Biochemist: The target is a MerR family transcriptional regulator from Actinomycetes: MSMSRRPAIRIGELSERTGVPPRMLRYYEQQGLVQPSRADNGYREYAVGDVDRVQTVRSLVRSGMPTKLIAAVVDMQAGAAGWSDNCSATLAGQLAEELRSIEDKLSCLTLSRNTLRDYLARTGLADVLAG

The starting minibinder is: SKRRRLRRAIRRIVQDAIDIIKEDDDDDDLLGLLKDDGDDDSEELEDMLLLMRLQVRDAVLDIYGDEADEELVAAAYEVAKRLFRRLARELFSQ

Computed backbone of the complex, before any changes:
């Protein structure tokens, strides 16, 4: 009896809980962004913590973060030991540059949102925003 | 050459995505993904293409270094996207 094993979840449950289709979950695995274990029968098993990992991966992919950096960030968020000890100056520089890029995009999107809201409010079309 | 290395990297990136599709038995969903020139891409196709674009960008940066720019990334991605659509159509052409 294996008392140390937590209940594993299968790809179907992970997909349901994250909203990420199974095909995309397999693509993330192929790219090293999520790492399932294999059951005795060969089926993929995921830990409960993989729900948060997958949600983070999808968000970072959608933000345009390079895939090498996504893996590092997700491992860091999972509390991987020695993150600060293992962070090279090159990796830190790449992360800082990516952060600046994200901040620039946020600024542009915020301005665009505010401009459109101001325009719609002035033209009496504010009901469009309620939707 | 750098161009030859990039072409090889693009083929591998595209083939990796095609291999993911080949593992799926649900062909009907993929027919919608392969619609010609529509703005009607599914959210799943958009996510697949986005991940593919990031890999192409990584390859361009790795091969070209300081010579890489967003124009080269965009051009490489267009090549990758055309190849992906062609191979996916060939996979399900029956």
């Amino acid at each position: 009896m294996s008392m140390s094993r937590r209940p594993a979840i299968r790809i179907g449950e992970l997909s349901e809980r994250t909203g990420v289709p199974p095909r995309m979950l397999r693509y993330y695995e192929q790219q090293g962004l999520v790492q399932p274990s294999r059951a005795d029968n060969g089926y993929r098993e995921y830990a409960v913590g993989d729900v948060d990992r997958v949600q983070t991966v999808r968000s970072l992919v959608r933000s345009g973060m390079p895939t090498k950096l996504i893996a590092a960030v997700v491992d860091m968020q999972a509390g991987a030991a020695g993150w600060s000890d293992n962070c090279s100056a090159t990796l830190a520089g790449q992360l800082a540059e990516e952060l600046r890029s994200i901040e620039d995009k946020l600024s542009c999107l915020t301005l665009s949102r505010n401009t459109l809201r101001d325009y719609l409010a002035r033209t009496g079309l504010a009901d469009v925003l309620a939707g | 050459s750098k161009r030859r290395r990039l072409r090889r990297a693009i083929r591998r990136i595209v083939q990796d995505a095609i291999d993911i599709i080949k593992e799926d038995d649900d062909d009907d969903d993929l027919l919608g993904l392969l619609k010609d020139d529509g703005d009607d891409d599914s959210e799943e196709l958009e996510d697949m293409l986005l991940l593919m674009r990031l890999q192409v960008r990584d390859a361009v940066l790795d091969i070209y270094g300081d010579e890489a720019d967003e124009e080269l990334v965009a051009a490489a991605y267009e090549v990758a996207k055309r190849l992906f659509r062609r191979l996916a159509r060939e996979l399900f052409s029956q």

Structural biologist: All structures and binding effects here are computed predictions, not measurements.

Biochemist: Binder Ile20 lies against target Arg23, Arg26, Tyr27 and Gln30, and binder Met48 against target Met24 and Tyr27. What's the verdict on I20D+M48I?

Structural biologist: Unfavourable, with weaker predicted binding. The binder sits differently, its Asp20 pairing with target Arg23 and its Ile48 making no lasting contact. One salt bridge probably cannot replace so much hydrophobic packing.

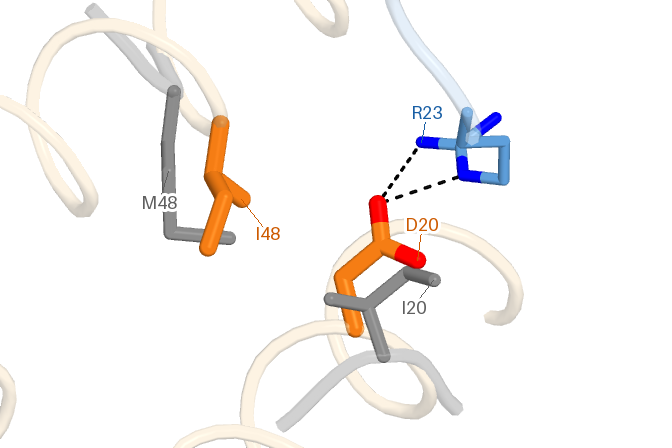
I20D+M48I near target Arg23, with the old binder overlaid on the new pose, old side chains gray, new ones orange and target residues blue. Dashes in these pictures mark polar contacts in a single prediction; the text counts only contacts that most of the models share.

Biochemist: Binder Glu43 forms a salt bridge with target Arg62. Does changing it along with Ile20, in I20M+E43D, damage the interface?

Structural biologist: Yes, predicted binding suffers badly. No reliable pose emerges, so contacts cannot explain the loss.

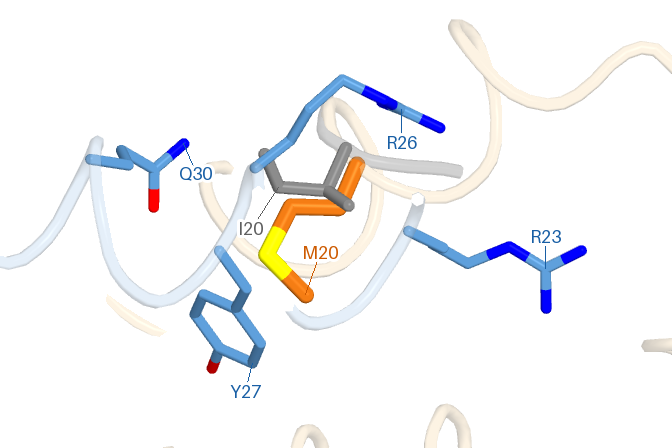
I20M overlaid on the earlier pose, beside target Arg23, Arg26, Tyr27 and Gln30.

Biochemist: Binder Asp16 touches target Gln30, binder Asp29 grazes target Arg23, and binder Asp58 hydrogen-bonds to target Thr67. Is D16Q+D29E+D58T stronger or weaker?

Structural biologist: Neither; about equal in the prediction, so it isn't kept. The binder gains a hydrogen bond from Gln16 to target Gln31, plus salt bridges from Glu29 to target Arg23 and Asp62 to target Lys68. Its Thr58 loses the hydrogen bond, perhaps offsetting those gains.

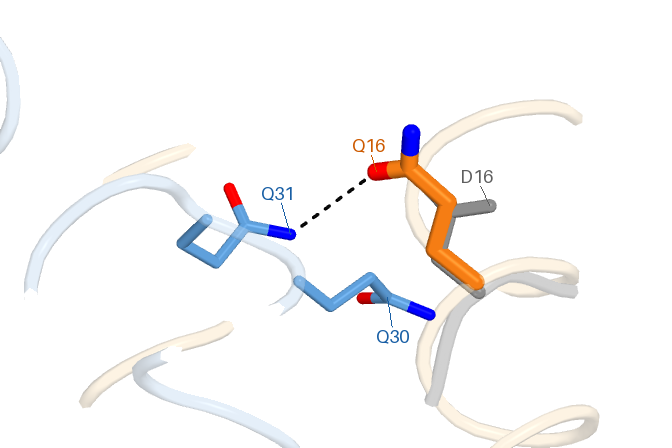
D16Q beside target Gln30 and Gln31.

Biochemist: Binder Asp47 contacts target Met24 and Arg62, while binder Met52 brushes target Tyr27. Is D16Y+D47E+M52F enhancing, neutral or detrimental?

Structural biologist: Strongly detrimental, as modelled, with no dependable placement. All three side chains grow, so crowding is possible, but no contacts confirm it.

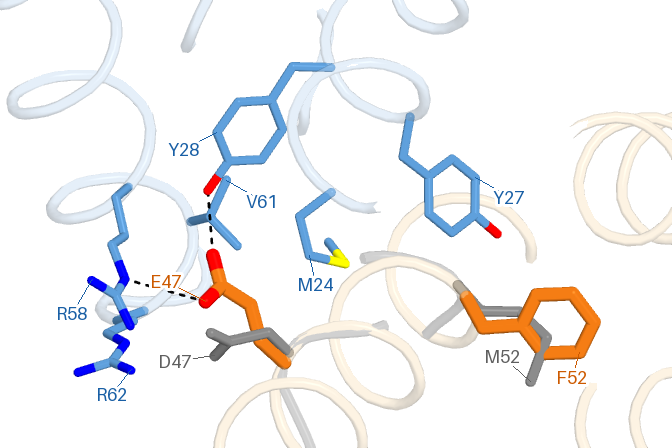
D47E+M52F near target Met24, Tyr27 and Arg62.

Biochemist: Binder Gln55 hydrogen-bonds to target Tyr27 and Gln31. What's the verdict on Q55H+D58N?

Structural biologist: Very unfavourable, with much weaker predicted binding. Binder His55 keeps the bond to target Gln31 but not Tyr27, and binder Asn58 only skims target Thr67. Losing two hydrogen bonds along helix 3 may be the cost.

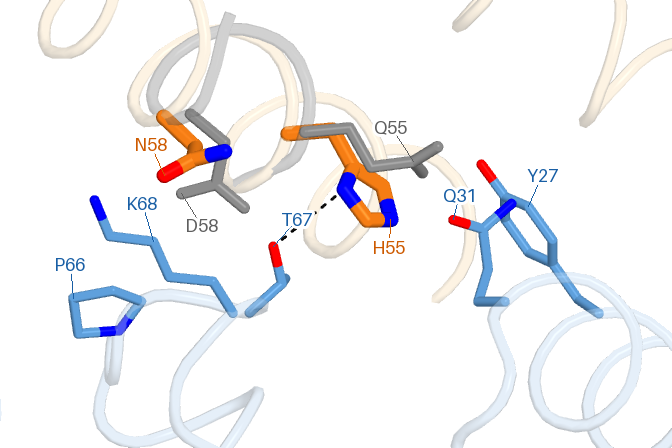
Q55H+D58N with target Tyr27, Gln31 and Thr67.

Biochemist: Binder Leu30 and Glu44 both meet target Arg23, the latter through a salt bridge. Binder Leu51 nestles against target Tyr27, Tyr28 and Val61. Does L30H+E44Q+L51V do damage?

Structural biologist: Yes, binding is expected to suffer. Binder His30 loses contact, uncharged Gln44 gives up the salt bridge, and the shorter Val51 misses target Tyr28. Any of these could contribute.

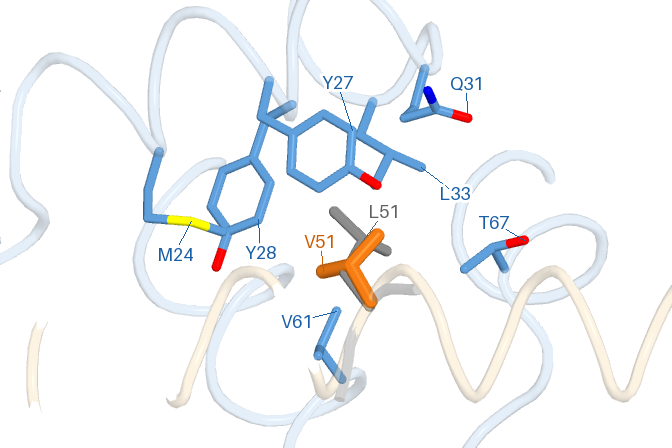
L51V among target Tyr27, Tyr28 and Val61.

Biochemist: Back to binder Met48, on target Met24 and Tyr27, and binder Asp58, on target Thr67. M48I+D58E: stronger or weaker?

Structural biologist: Weaker, by prediction. Binder Glu58 adds contacts with target Pro66 and Thr67, but binder Ile48 misses target Tyr27. Branched isoleucine may lack methionine's reach.

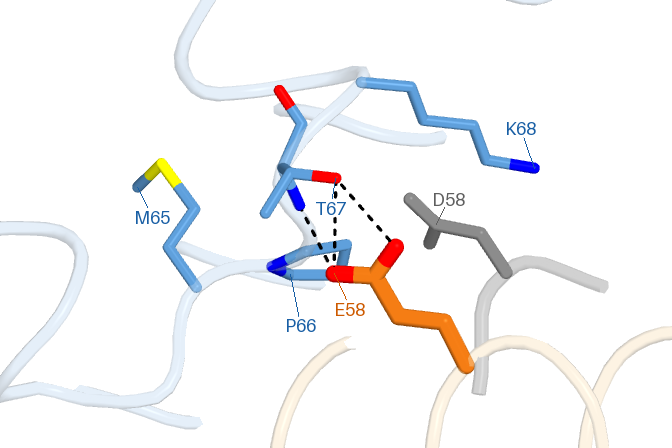
D58E beside target Pro66 and Thr67.

Biochemist: Binder Glu23 pairs with target Arg26. How would you classify E23D+D58E?

Structural biologist: Neutral in the model, so the starting design remains the current lead. The binder's shorter Asp23 loses the salt bridge, while its Glu58 makes the same extra contacts. Gain and loss may cancel, and M48I looks the likelier culprit last round.

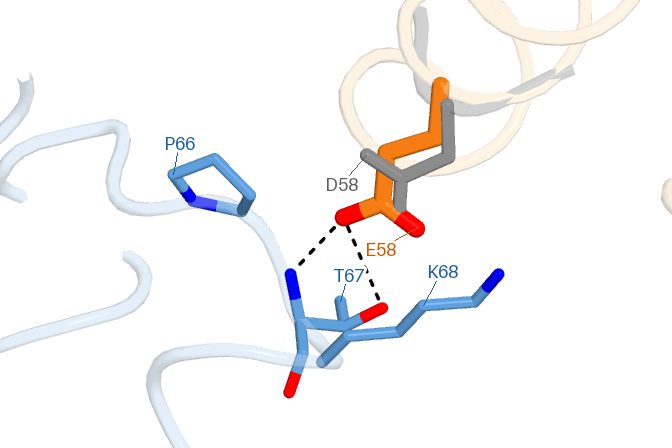
D58E with target Pro66, Thr67 and Lys68.

Biochemist: Binder Leu30 and Glu44 contact target Arg23, and binder Asp47 pairs with target Arg62. Your verdict on L30F+E44N+D47E?

Structural biologist: Very unfavourable: predicted binding drops sharply. Binder Glu47 preserves its contacts, but Phe30 and Asn44 scarcely reach target Arg23. Loosening the hold on that arginine again plausibly contributes.

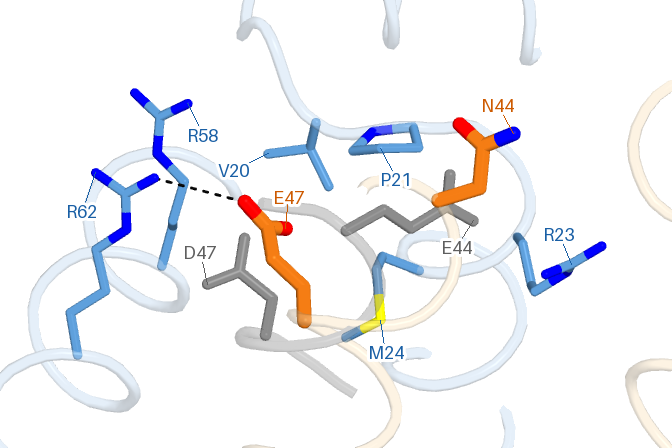
D47E+E44N near target Arg23, Met24 and Arg62.

Biochemist: Binder Ala17, Ile20 and Leu51 all rest on target Tyr27. Does A17D+I20L+L51F harm the interface?

Structural biologist: Yes, severely, the prediction says, and it offers no trustworthy pose. Added charge and bulk around that ring might clash, but that is conjecture.

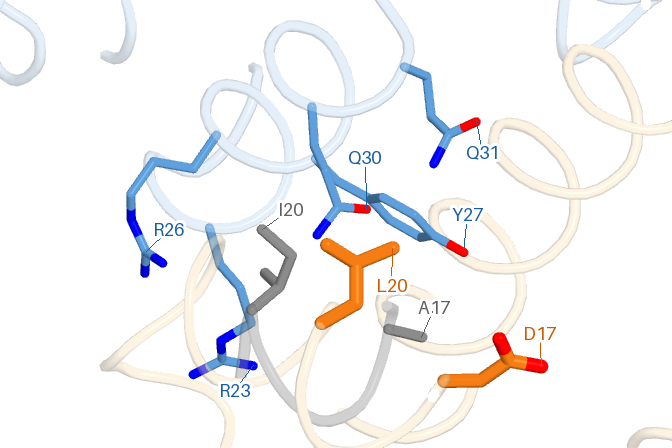
I20L+A17D overlaid on the earlier pose, near target Arg23, Tyr27 and Gln30.

Biochemist: Binder Leu54 leans on target Val61, Gly64 and Thr67. With binder Asp16 and Asp58 also changed, is D16T+L54E+D58N stronger or weaker?

Structural biologist: Much weaker, as computed, and the placement is uncertain. Burying glutamate's charge could be costly, though no contacts support that explanation.

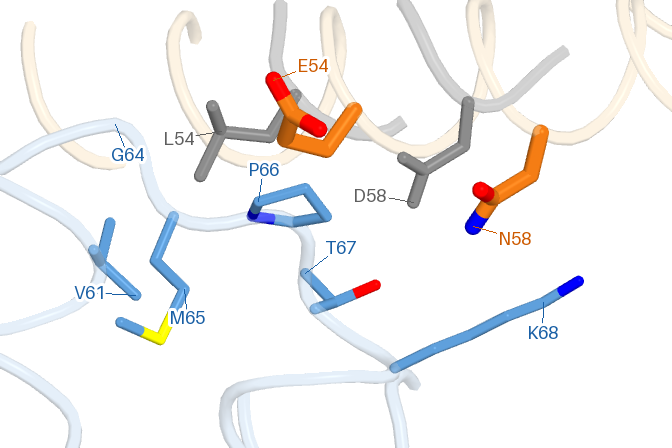
L54E+D58N near target Val61, Gly64 and Thr67.

Biochemist: Binder Asp25, in a loop, has no persistent target contact. How do you classify changing it with Leu54, in D25A+L54A?

Structural biologist: Enhancing, by prediction, and it becomes the current lead. Binder Ala54 touches target Pro66 and forms a backbone-to-backbone hydrogen bond with Thr67. Binder Arg57 now engages target Gly64 and Pro66. The smaller residue probably lets helix 3 approach this target loop, although D25A, still making no contact, could also contribute.

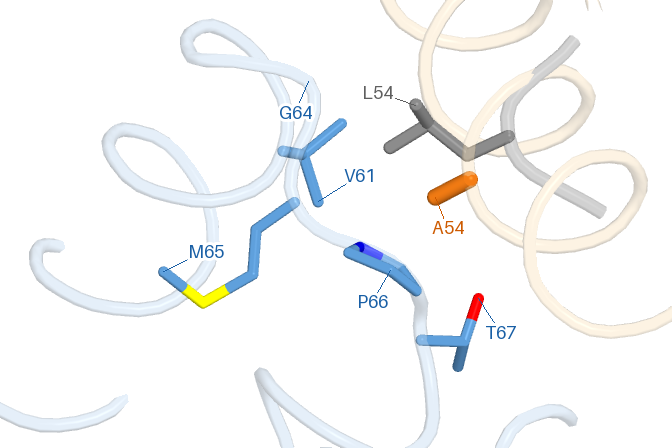
L54A beside target Gly64, Pro66 and Thr67.

Biochemist: Binder Ala54 now adjoins target Pro66, binder Gln55 bonds to target Tyr27, Gln31 and Thr67, and binder Arg85 has no steady partner. The verdict on A54L+Q55M+R85K?

Structural biologist: Highly unfavourable for predicted binding. Binder Leu54 regains its old contacts, Met55 packs without hydrogen bonding, and Arg57 leaves target Pro66. Both restored bulk and lost polarity may matter.

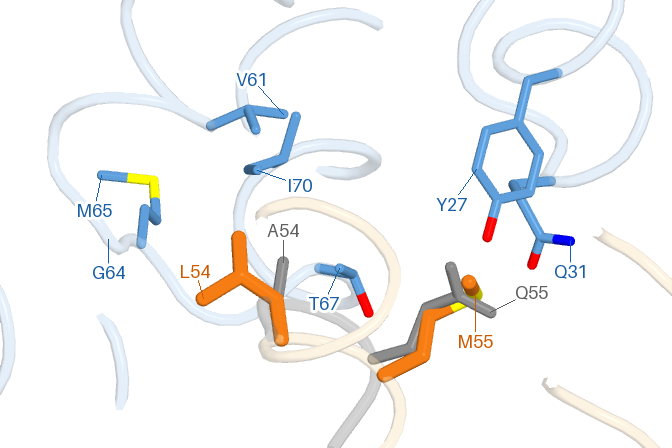
A54L+Q55M with target Tyr27, Gln31, Val61 and Thr67.

Biochemist: In the current lead, binder Asp29 is unengaged, Arg53 skims target residues 61 to 64, and Asp58 contacts target Pro66, Thr67 and Lys68. Does D29E+R53Y+D58T damage the interface?

Structural biologist: No, it is predicted to benefit binding, and all three substitutions carry forward. Binder Tyr53 settles on target Gly64, binder Thr58 hydrogen-bonds to target Thr67 and Lys68, and binder Asp62 pairs with that lysine. Binder Glu29 stays unengaged. Glycine's exposed backbone may suit a flat ring, but no substitution is isolated.

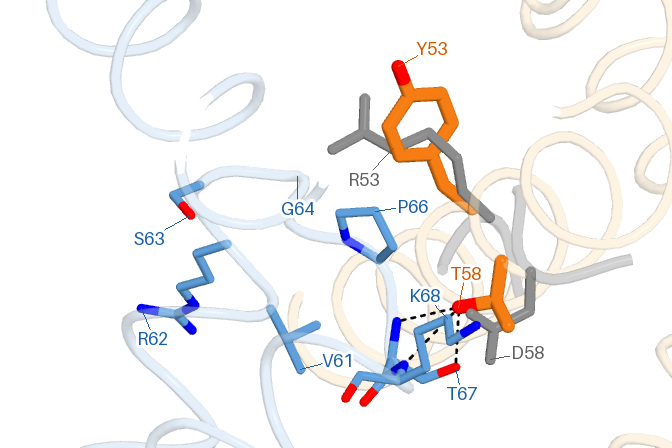
D58T+R53Y along target Gly64, Thr67 and Lys68.

Biochemist: Take binder Glu23, paired with target Arg26, the free Glu29, and Ala54, against target Pro66 and Thr67. Is E23Q+E29W+A54L stronger or weaker?

Structural biologist: Far weaker in the model. Binder Gln23 keeps a hydrogen bond to target Arg26, and binder Trp29 reaches target Arg23. But with Leu54, binder Tyr53 and Arg57 lose their hold on the target loop, suggesting leucine props the helix away.

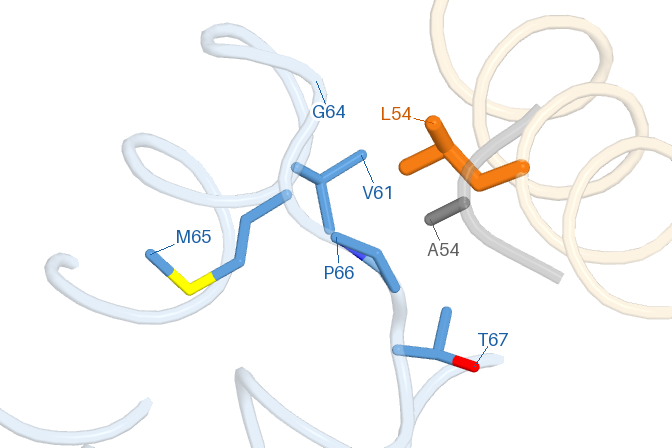
A54L near target Val61, Gly64 and Pro66.

Biochemist: Binder Glu44 touches target Pro21 and pairs with Arg23. Changing it alongside Ala54, how does E44V+A54V classify?

Structural biologist: Strongly detrimental to predicted affinity. Binder Val44 cannot form the salt bridge, and with Val54, binder Tyr53 and Arg57 lose the same loop contacts. Even valine may be too large, though the lost charge confounds this.

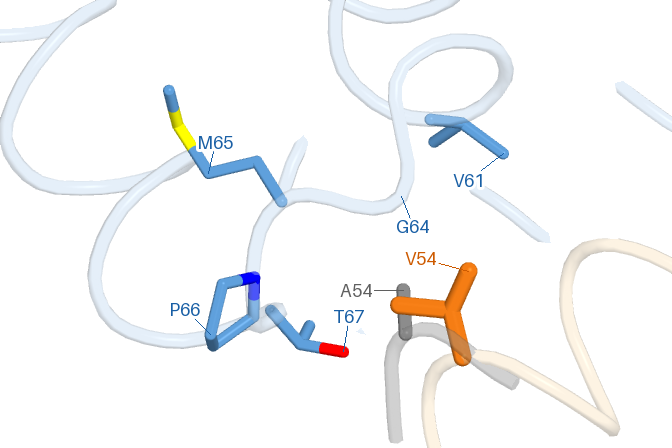
A54V near target Gly64, Pro66 and Thr67.

Biochemist: Which design is best overall?

Structural biologist: The one carrying D25A+D29E+R53Y+L54A+D58T, predicted to bind far better than the start, with a confidently modelled interface: SKRRRLRRAIRRIVQDAIDIIKEDADDDELLGLLKDDGDDDSEELEDMLLLMYAQVRTAVLDIYGDEADEELVAAAYEVAKRLFRRLARELFSQ

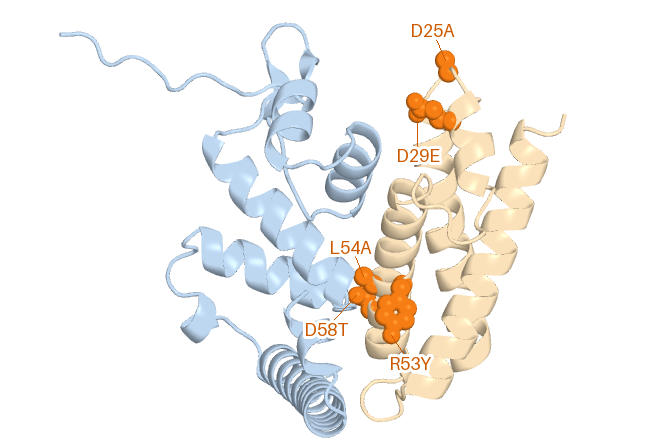
The final complex, target pale blue and binder pale orange, with side chains changed from the start as orange spheres.

Biochemist: What does this target want from a binder?

Structural biologist: Substitutions came in groups, so individual preferences are inferences. The predictions favor a hydrophobic centre of binder Ala17, Ile20, Met48 and Leu51 around target Tyr27, with binder Gln55 hydrogen-bonding to that tyrosine and Gln31. They favor acids facing the target's arginines: binder Glu44 at Arg23, Asp47 at Arg62, and Glu23 and Asp24 at Arg26.

Against the target's Gly64 to Lys68 stretch, they favor a small alanine at binder position 54, flanked by Tyr53 and Arg57 for packing, Thr58 for hydrogen bonds and Asp62 for a salt bridge. They disfavor enlarging binder position 54, neutralising Glu44, replacing Gln55, or reshaping the hydrophobic centre.